# Reshaping a nanobody against a Kunitz domain protein

The target is a BPTI/Kunitz inhibitor domain-containing protein from Spiruromorpha nematodes. Its binding site combines strands, loops and a helix.

Target sequence: MKDRGYRCENNRTEPSVAFYFDNETELCLPFLYEGCGGNENRFSNIETCRINCIPQDYGWCAMKGKAYEDNESSTVICSGPGSDPCPEKYVCRHLAFFGICCPEKTEEMFAKNFYPSCTKGNLVKLDGNGFSIALLGKSCNDKFCPENSECFQQEVFAYCCQ

Starting nanobody: EVQLVESGGGLVQAGDSLRLSCTASGRTSKRYNSAWFRQAPGKEREFVSVIHRLVDYTDYADSVRGRFSISADSAKNTVYLQMNSLKPEDTAVYYCAVSNSINYFGYYNEGAYDHWGQGTQVTVSS

Co-folded model of the target and the binder:
């Protein structure tokens, strides 16, 4: 859970956008940190948050959907050369090294939220080395959008248009 | 087994347009992402464009944004790359790729794709 803290008395520490691990989405998401107080679930950049909070070999379906399991043994692995073995109503979600079969409806909702589009203005993106992805937050109330942009709330994520 | 066949490559002059096609055949259970990559002589293969199955979302490498357009015709199992305002720097073998899995963060990486075409040569002369 995130803790935005409070405005510092002396104003020497300015509010700034920080990142926290969101247990519901299992992503590192931005929020405005007020400068003082807070908790341990706060990181100055998204990469540090990911290194500290996200297991490399562990993953979930969107919104903690239950991955398909075959005959009480183990999770079906679906990605790899040549085939998609997921049963009907499941889709293969690629994790770090392999895929798991996830409920199709939940993955569709998550995907629509993960790739928003602006009806007016341009989608604010996080610049990574080589490629950009949308700047996604949990809620517009987290005040994570840049000063000259407008925040829009979806079911899972909020995004910014400028 | 899925087979992808690219077509539409050729020799053109700078400023010309060209449309590449990628047709899938064989057993294709699901297509989550369809993408184009290219490889210039002596260089690593690089991402060009992607179109997604579940949402109306496309993305492009910065070097082609605004000039190239990806589209799909599901009835024909075909993905297109419309390449406008071609430059000599666009000279490369163009490959199409498809993924049977959703990859939210890594659709620009070759490792995200399960099936690849043989490639089609595009040459843009000055």
């Amino acid at each position: 859970m995130k803790d935005r803290g409070y405005r510092c008395e002396n104003n020497r520490t300015e509010p700034s956008v920080a990142f926290y691990f969101d247990n519901e989405t299992e992503l590192c998401l931005p929020f405005l940190y007020e400068g003082c107080g807070g908790n341990e679930n706060r990181f100055s950049n998204i990469e540090t948050c990911r290194i500290n909070c996200i297991p490399q070999d562990y993953g979930w379906c969107a919104m903690k959907g239950k991955a398909y399991e075959d005959n009480e043994s183990s999770t079906v692995i679906c990605s790899g050369p040549g085939s998609d073995p997921c049963p009907e109503k499941y889709v293969c979600r690629h994790l770090a090294f392999f895929g798991i079969c996830c409920p199709e409806k939940t993955e569709e909702m998550f995907a629509k939220n993960f790739y928003p589009s602006c009806t007016k203005g341009n989608l604010v993106k996080l610049d990574g080395n080589g490629f950009s992805i949308a700047l996604l937050g949990k809620s517009c109330n987290d005040k994570f959008c840049p000063e000259n942009s407008e925040c829009f709330q979806q079911e899972v994520f909020a995004y910014c248009c400028q | 087994e899925v087979q992808l066949v690219e077509s539409g490559g050729g020799l053109v002059q700078a400023g010309d347009s060209l449309r590449l096609s990628c047709t899938a055949s064989g057993r294709t259970s699901k297509r989550y992402n369809s993408a184009w990559f290219r490889q210039a002589p002596g260089k690593e293969r690089e991402f060009v464009s992607v179109i997604h199955r579940l949402v109306d979302y496309t993305d492009y490498a910065d070097s082609v944004r605004g000039r190239f357009s990806i589209s799909a015709d599901s009835a024909k199992n075909t993905v297109y790359l419309q390449m406008n305002s071609l430059k000599p720097e666009d000279t490369a073998v163009y490959y199409c790729a498809v993924s049977n899995s959703i990859n939210y963060f890594g659709y620009y990486n070759e490792g995200a794709y399960d099936h690849w075409g043989q490639g089609t040569q595009v040459t843009v002369s000055s």

All structures and binding effects here are predictions, and none come from measurements. Numbering runs sequentially along each chain, without an antibody scheme. Every substitution is in the binder, and each variant is compared with the baseline, the best design so far.

## 1. Ser101 to Pro

Scoring of Ser101 to Pro places its predicted binding far below the baseline. In CDR3, Ser101 rests against target Cys92 and His94, and its neighbor Ile102 forms backbone hydrogen bonds with both. The variant has no reliable pose. Proline restricts backbone angles and may disrupt this pairing.

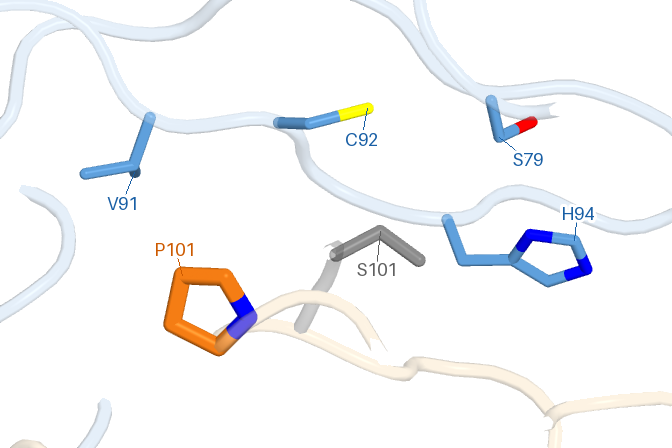
Ser101 to Pro, overlaid on the baseline pose near target Cys92 and His94, with the old side chain gray, the new one orange and target residues blue. In every panel, a dashed line is a polar contact in that particular model; a bond that most other predictions lack is treated as absent in the text.

## 2. Leu54 to Phe and Ser101 to Tyr

The predicted verdict on Leu54 to Phe with Ser101 to Tyr is weaker binding. In CDR2, Phe54 keeps leucine's contacts with target Glu108 and Ala111 and adds Glu107. Tyr101 touches the same residues as serine. Either ring may be too bulky, but the contacts do not explain the decline.

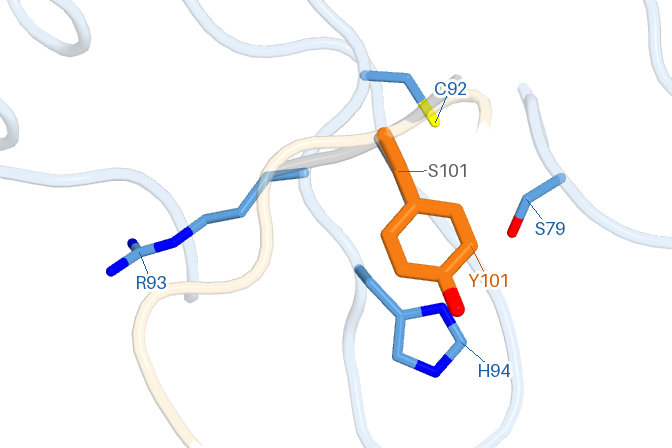
Ser101 to Tyr beside target Cys92, Arg93 and His94.

## 3. Ser101 to Leu and Ile102 to Ser

With Ser101 to Leu and Ile102 to Ser, predicted binding comes out far weaker than the baseline. No dependable pose emerges. Serine lacks the hydrophobic bulk that Ile102 sets against target Val91, while leucine may crowd position 101. Either could be responsible.

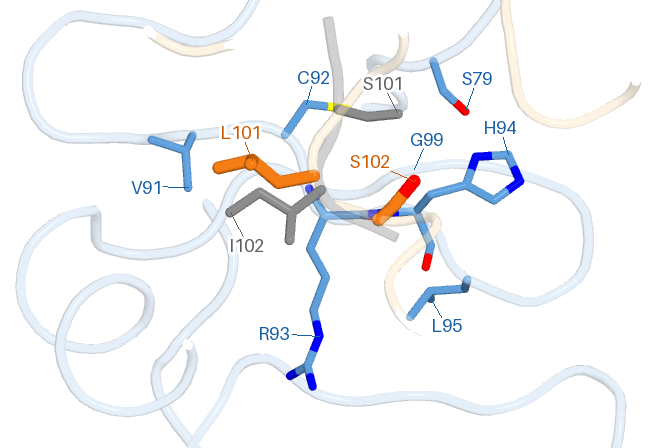
Ser101 to Leu and Ile102 to Ser, overlaid on the baseline pose near target Val91, Cys92 and His94.

## 4. Arg31 to Lys and Tyr108 to Met

Scoring places Arg31 to Lys with Tyr108 to Met above the baseline in predicted binding. Position 31, in CDR1, has no lasting target contact with either side chain. In CDR3, Tyr108 lies against target Phe131, whereas Met108 only grazes Ser132.

Elsewhere, binder Asp59 gains a salt bridge to target Lys125 and Leu54 reaches target Glu107, while Val55 leaves target Tyr115. The benefit may be indirect. Both substitutions carry forward.

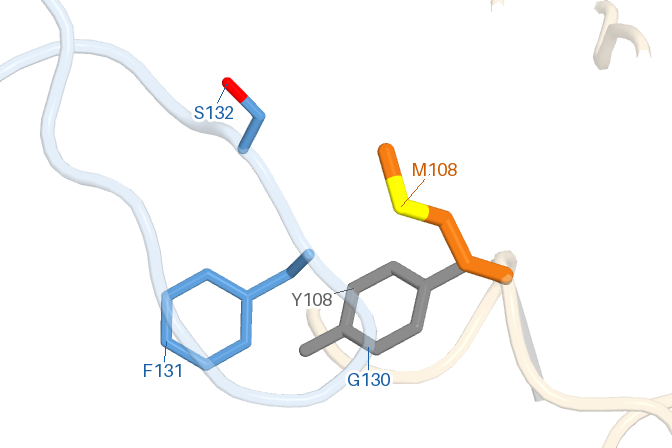
Tyr108 to Met beside target Gly130, Phe131 and Ser132.

## 5. Leu54 to Asp and Tyr107 to Ser

For Leu54 to Asp with Tyr107 to Ser, the computed verdict is much weaker binding. The pose becomes uncertain. Leu54 sits against target Glu107 and Glu108, which would probably repel aspartate. Losing the light contacts of CDR3 Tyr107 with target Tyr115 and Ser132 may also matter.

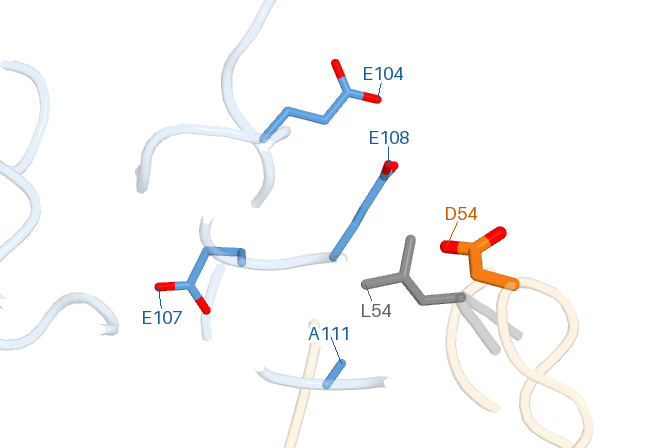
Leu54 to Asp near target Glu104, Glu107 and Glu108.

## 6. Asn109 to His

With Asn109 to His, predicted binding is about equal to the baseline. This CDR3 position goes from brushing target Gly130 to resting against it. The closer contact brings no clear benefit, and Asn109 stays.

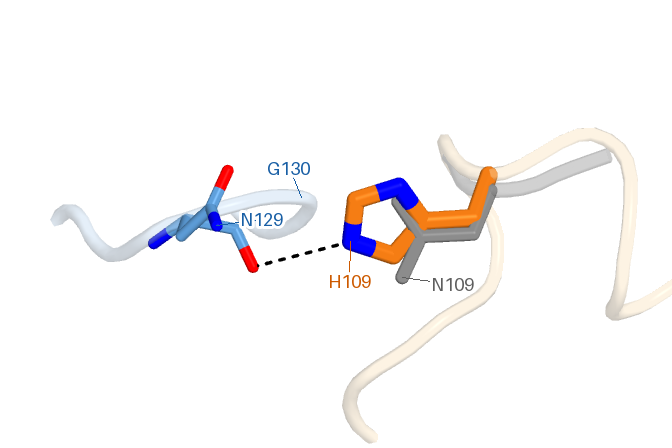
Asn109 to His beside target Asn129 and Gly130.

## 7. Tyr57 to Ser

Scoring of Tyr57 to Ser puts predicted binding above the baseline. Both side chains at this CDR2 position contact target Tyr115. Binder His52 gains a hydrogen bond to that tyrosine, while the backbone of binder Tyr104 loses one. The smaller serine may let the loops settle more comfortably around it. Ser57 joins the baseline.

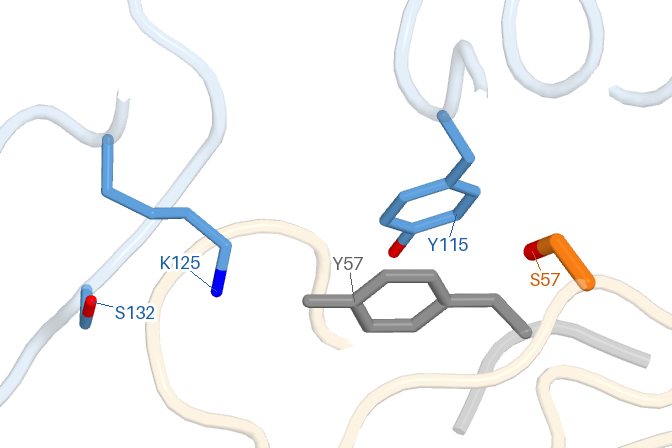
Tyr57 to Ser near target Tyr115, Lys125 and Ser132.

## 8. Tyr104 to Phe

The predicted verdict on Tyr104 to Phe is that binding worsens. Either ring at this CDR3 position nestles among target Arg93, Phe110, Ala111, Phe114 and Tyr115. Phenylalanine, however, lacks the hydroxyl and loses the hydrogen bonds to the side chain and backbone of target Glu107. That probably explains the decline, which new contacts from binder Met108 to target Gly130 and Phe131 do not offset.

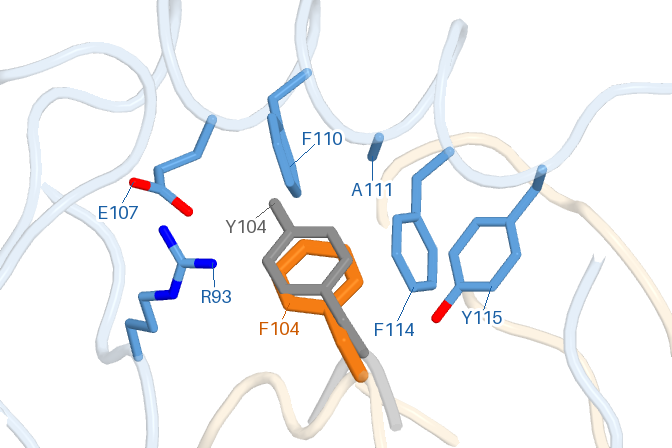
Tyr104 to Phe among target Arg93, Glu107, Phe110 and Phe114.

## 9. Tyr32 to Lys

With Tyr32 to Lys, modelled binding comes out weaker than the baseline. In CDR1, Tyr32 covers target Val91 and Cys92 and forms hydrogen bonds with Asp84 and the Cys92 backbone. Lysine holds none of these contacts, despite a charge complementary to Asp84. CDR3 gains backbone bonds to target Gly130, but these apparently cannot replace a ring that offers both packing and a hydroxyl.

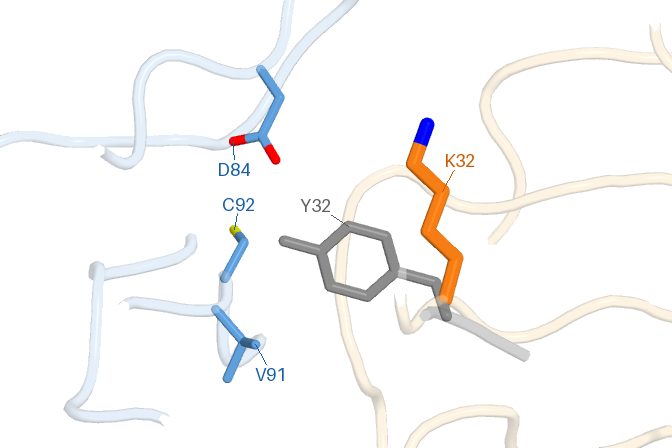
Tyr32 to Lys near target Asp84, Val91 and Cys92.

## 10. Met108 to Tyr

Scoring of Met108 to Tyr, which restores the starting residue, places predicted binding below the baseline. Methionine now rests on target Ser132. Tyrosine adds contact with Phe131 and hydrogen bonds to the target backbone from Gly130 to Ser132.

However, binder His52 loses its bond to target Tyr115, and binder Tyr107 loses its bond to the Ser132 backbone. A residue can gain contacts at its neighbors' expense, and this result suggests that methionine contributed to the improvement in variant 4.

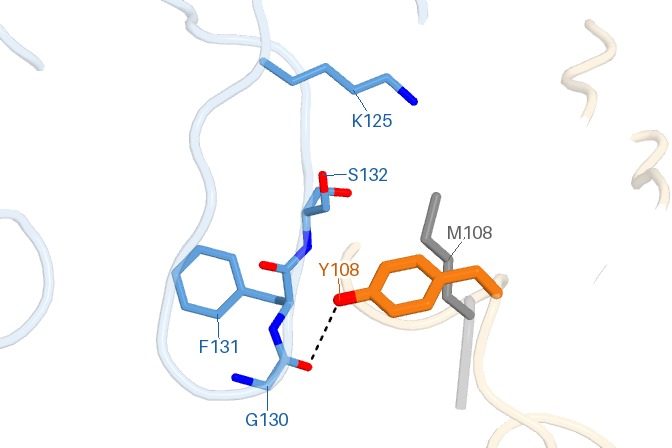
Met108 to Tyr beside target Gly130, Phe131 and Ser132.

## 11. Ile102 to Val and Tyr107 to Ile

For Ile102 to Val with Tyr107 to Ile, the predicted verdict is far weaker binding. Val102 preserves the backbone pairing and the contact with target Val91. Ile107 loses tyrosine's hydrogen bond to the target Ser132 backbone and only skims Tyr115. Binder Tyr32 and Asn103 also slip from target Val91 and His94, respectively. The blame cannot be assigned to one substitution.

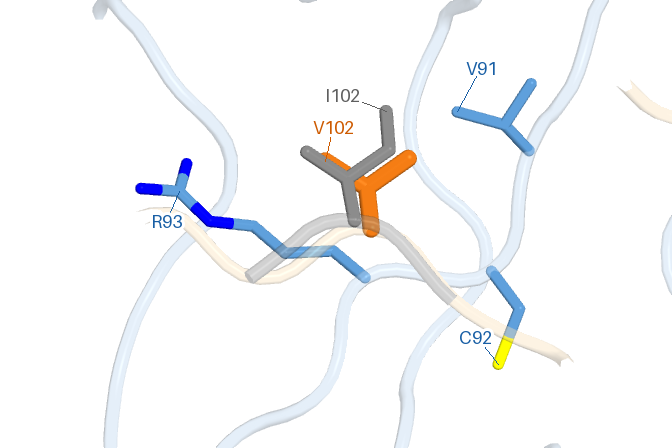
Ile102 to Val beside target Val91, Cys92 and Arg93.

## 12. Tyr104 to Trp and Gly106 to Val

With Tyr104 to Trp and Gly106 to Val, computed binding falls far below the baseline. Trp104 still forms a hydrogen bond with target Glu107, but loses that residue's backbone and the contact with Arg93. Val106 grazes target Gly130, where glycine had no stable contact, and binder Phe105 leaves target Ile133. The larger ring or the less flexible backbone could be distorting CDR3.

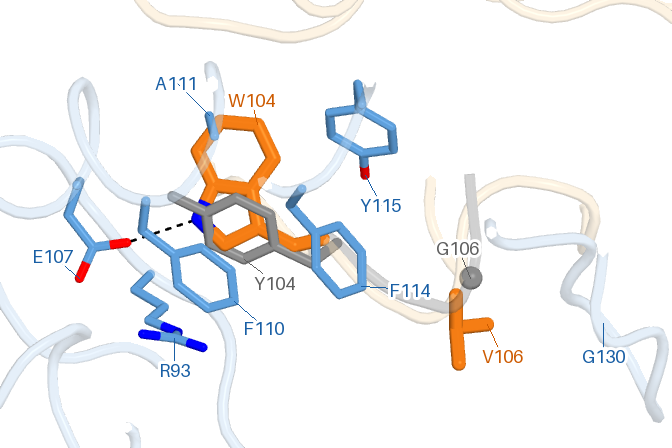
Tyr104 to Trp and Gly106 to Val near target Glu107, Phe114 and Gly130.

## 13. Asn33 to Asp and Leu54 to Ile

Scoring places Asn33 to Asp with Leu54 to Ile above the baseline in predicted binding. Position 33, in CDR1, stays out of sustained contact, and Ile54 meets target Glu107 and Glu108 just as leucine does. Binder Phe105 newly reaches target Leu27. A subtle shift in loop shape is plausible, though the contacts leave the cause open. Both substitutions enter the baseline.

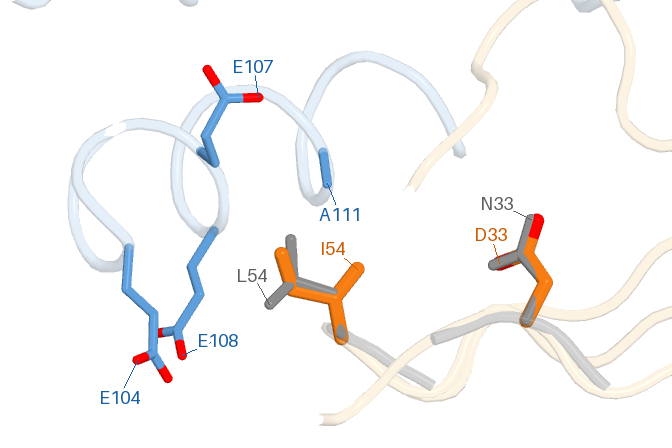
Asn33 to Asp and Leu54 to Ile, with target Glu107, Glu108 and Ala111.

## 14. Ile54 to Thr and Tyr104 to Phe

The modelled verdict on Ile54 to Thr with Tyr104 to Phe is much weaker binding. Thr54 touches target Ala111 instead of the two glutamates, and Phe104 again forfeits the bonds to target Glu107. The drop exceeds that for Phe104 alone, hinting that threonine adds a cost, although the baselines differ.

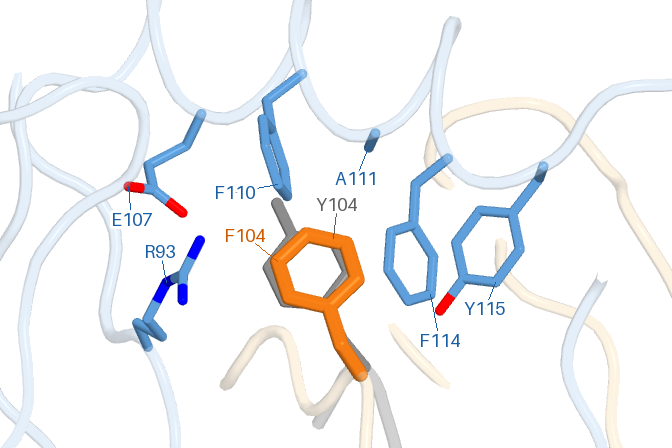
Tyr104 to Phe near target Glu107, Ala111 and Tyr115.

## 15. Tyr104 to Phe and Phe105 to Asn

With Tyr104 to Phe and Phe105 to Asn, predicted binding is far weaker than the baseline. In CDR3, Phe105 spans target Leu27, Arg50, Phe114, Phe131 and Ile133, whereas asparagine just brushes the last three. A small polar group suits this largely hydrophobic patch poorly, which probably compounds the loss of the Tyr104 hydroxyl.

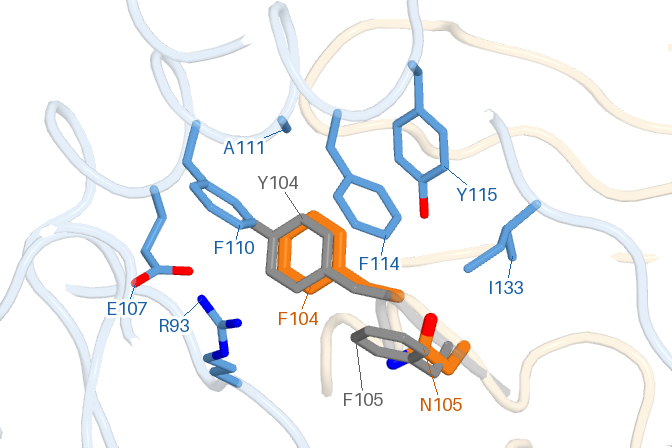
Tyr104 to Phe and Phe105 to Asn near target Glu107, Phe114 and Ile133.

## The final design

Variant 13 is the best overall, with a confidently modelled interface and far better predicted binding than the start. It carries Arg31 to Lys, Asn33 to Asp, Leu54 to Ile, Tyr57 to Ser and Tyr108 to Met.

Final sequence: EVQLVESGGGLVQAGDSLRLSCTASGRTSKKYDSAWFRQAPGKEREFVSVIHRIVDSTDYADSVRGRFSISADSAKNTVYLQMNSLKPEDTAVYYCAVSNSINYFGYMNEGAYDHWGQGTQVTVSS

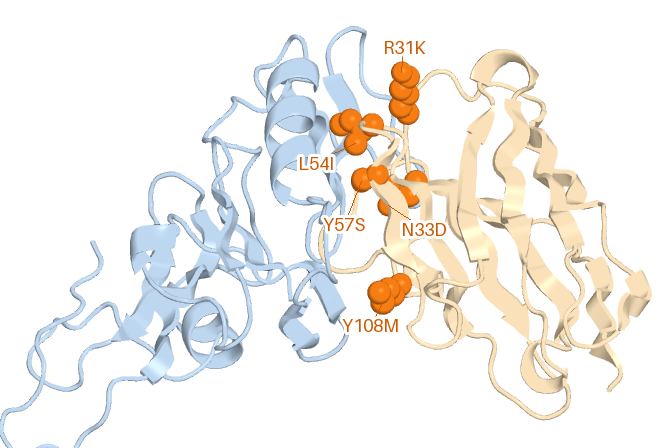
The final complex, with the target pale blue, the binder pale orange and the substituted side chains as orange spheres.

## What this target wants

The predictions favor a preserved CDR3 core. Binder Tyr104 supplies a ring for the target helix and a hydroxyl for its Glu107, Phe105 covers the adjacent hydrophobic patch, and Ile102 pairs with the target backbone at Cys92 and His94. In CDR1, Tyr32 provides aromatic packing and hydrogen bonding along the same strand.

Around this core, they favor small Ser57 and flexible Met108 over tyrosines, with binder Asp59 bridging to target Lys125. Evidence from paired substitutions more tentatively supports an aliphatic residue at binder position 54 and keeping Ser101, Gly106 and Tyr107.

The changes to avoid in the binder are proline at 101, lysine at 32, loss of the hydroxyl at 104 and, probably, a negative charge at 54 or a small polar residue at 105. Extra contacts alone do not ensure better predicted binding.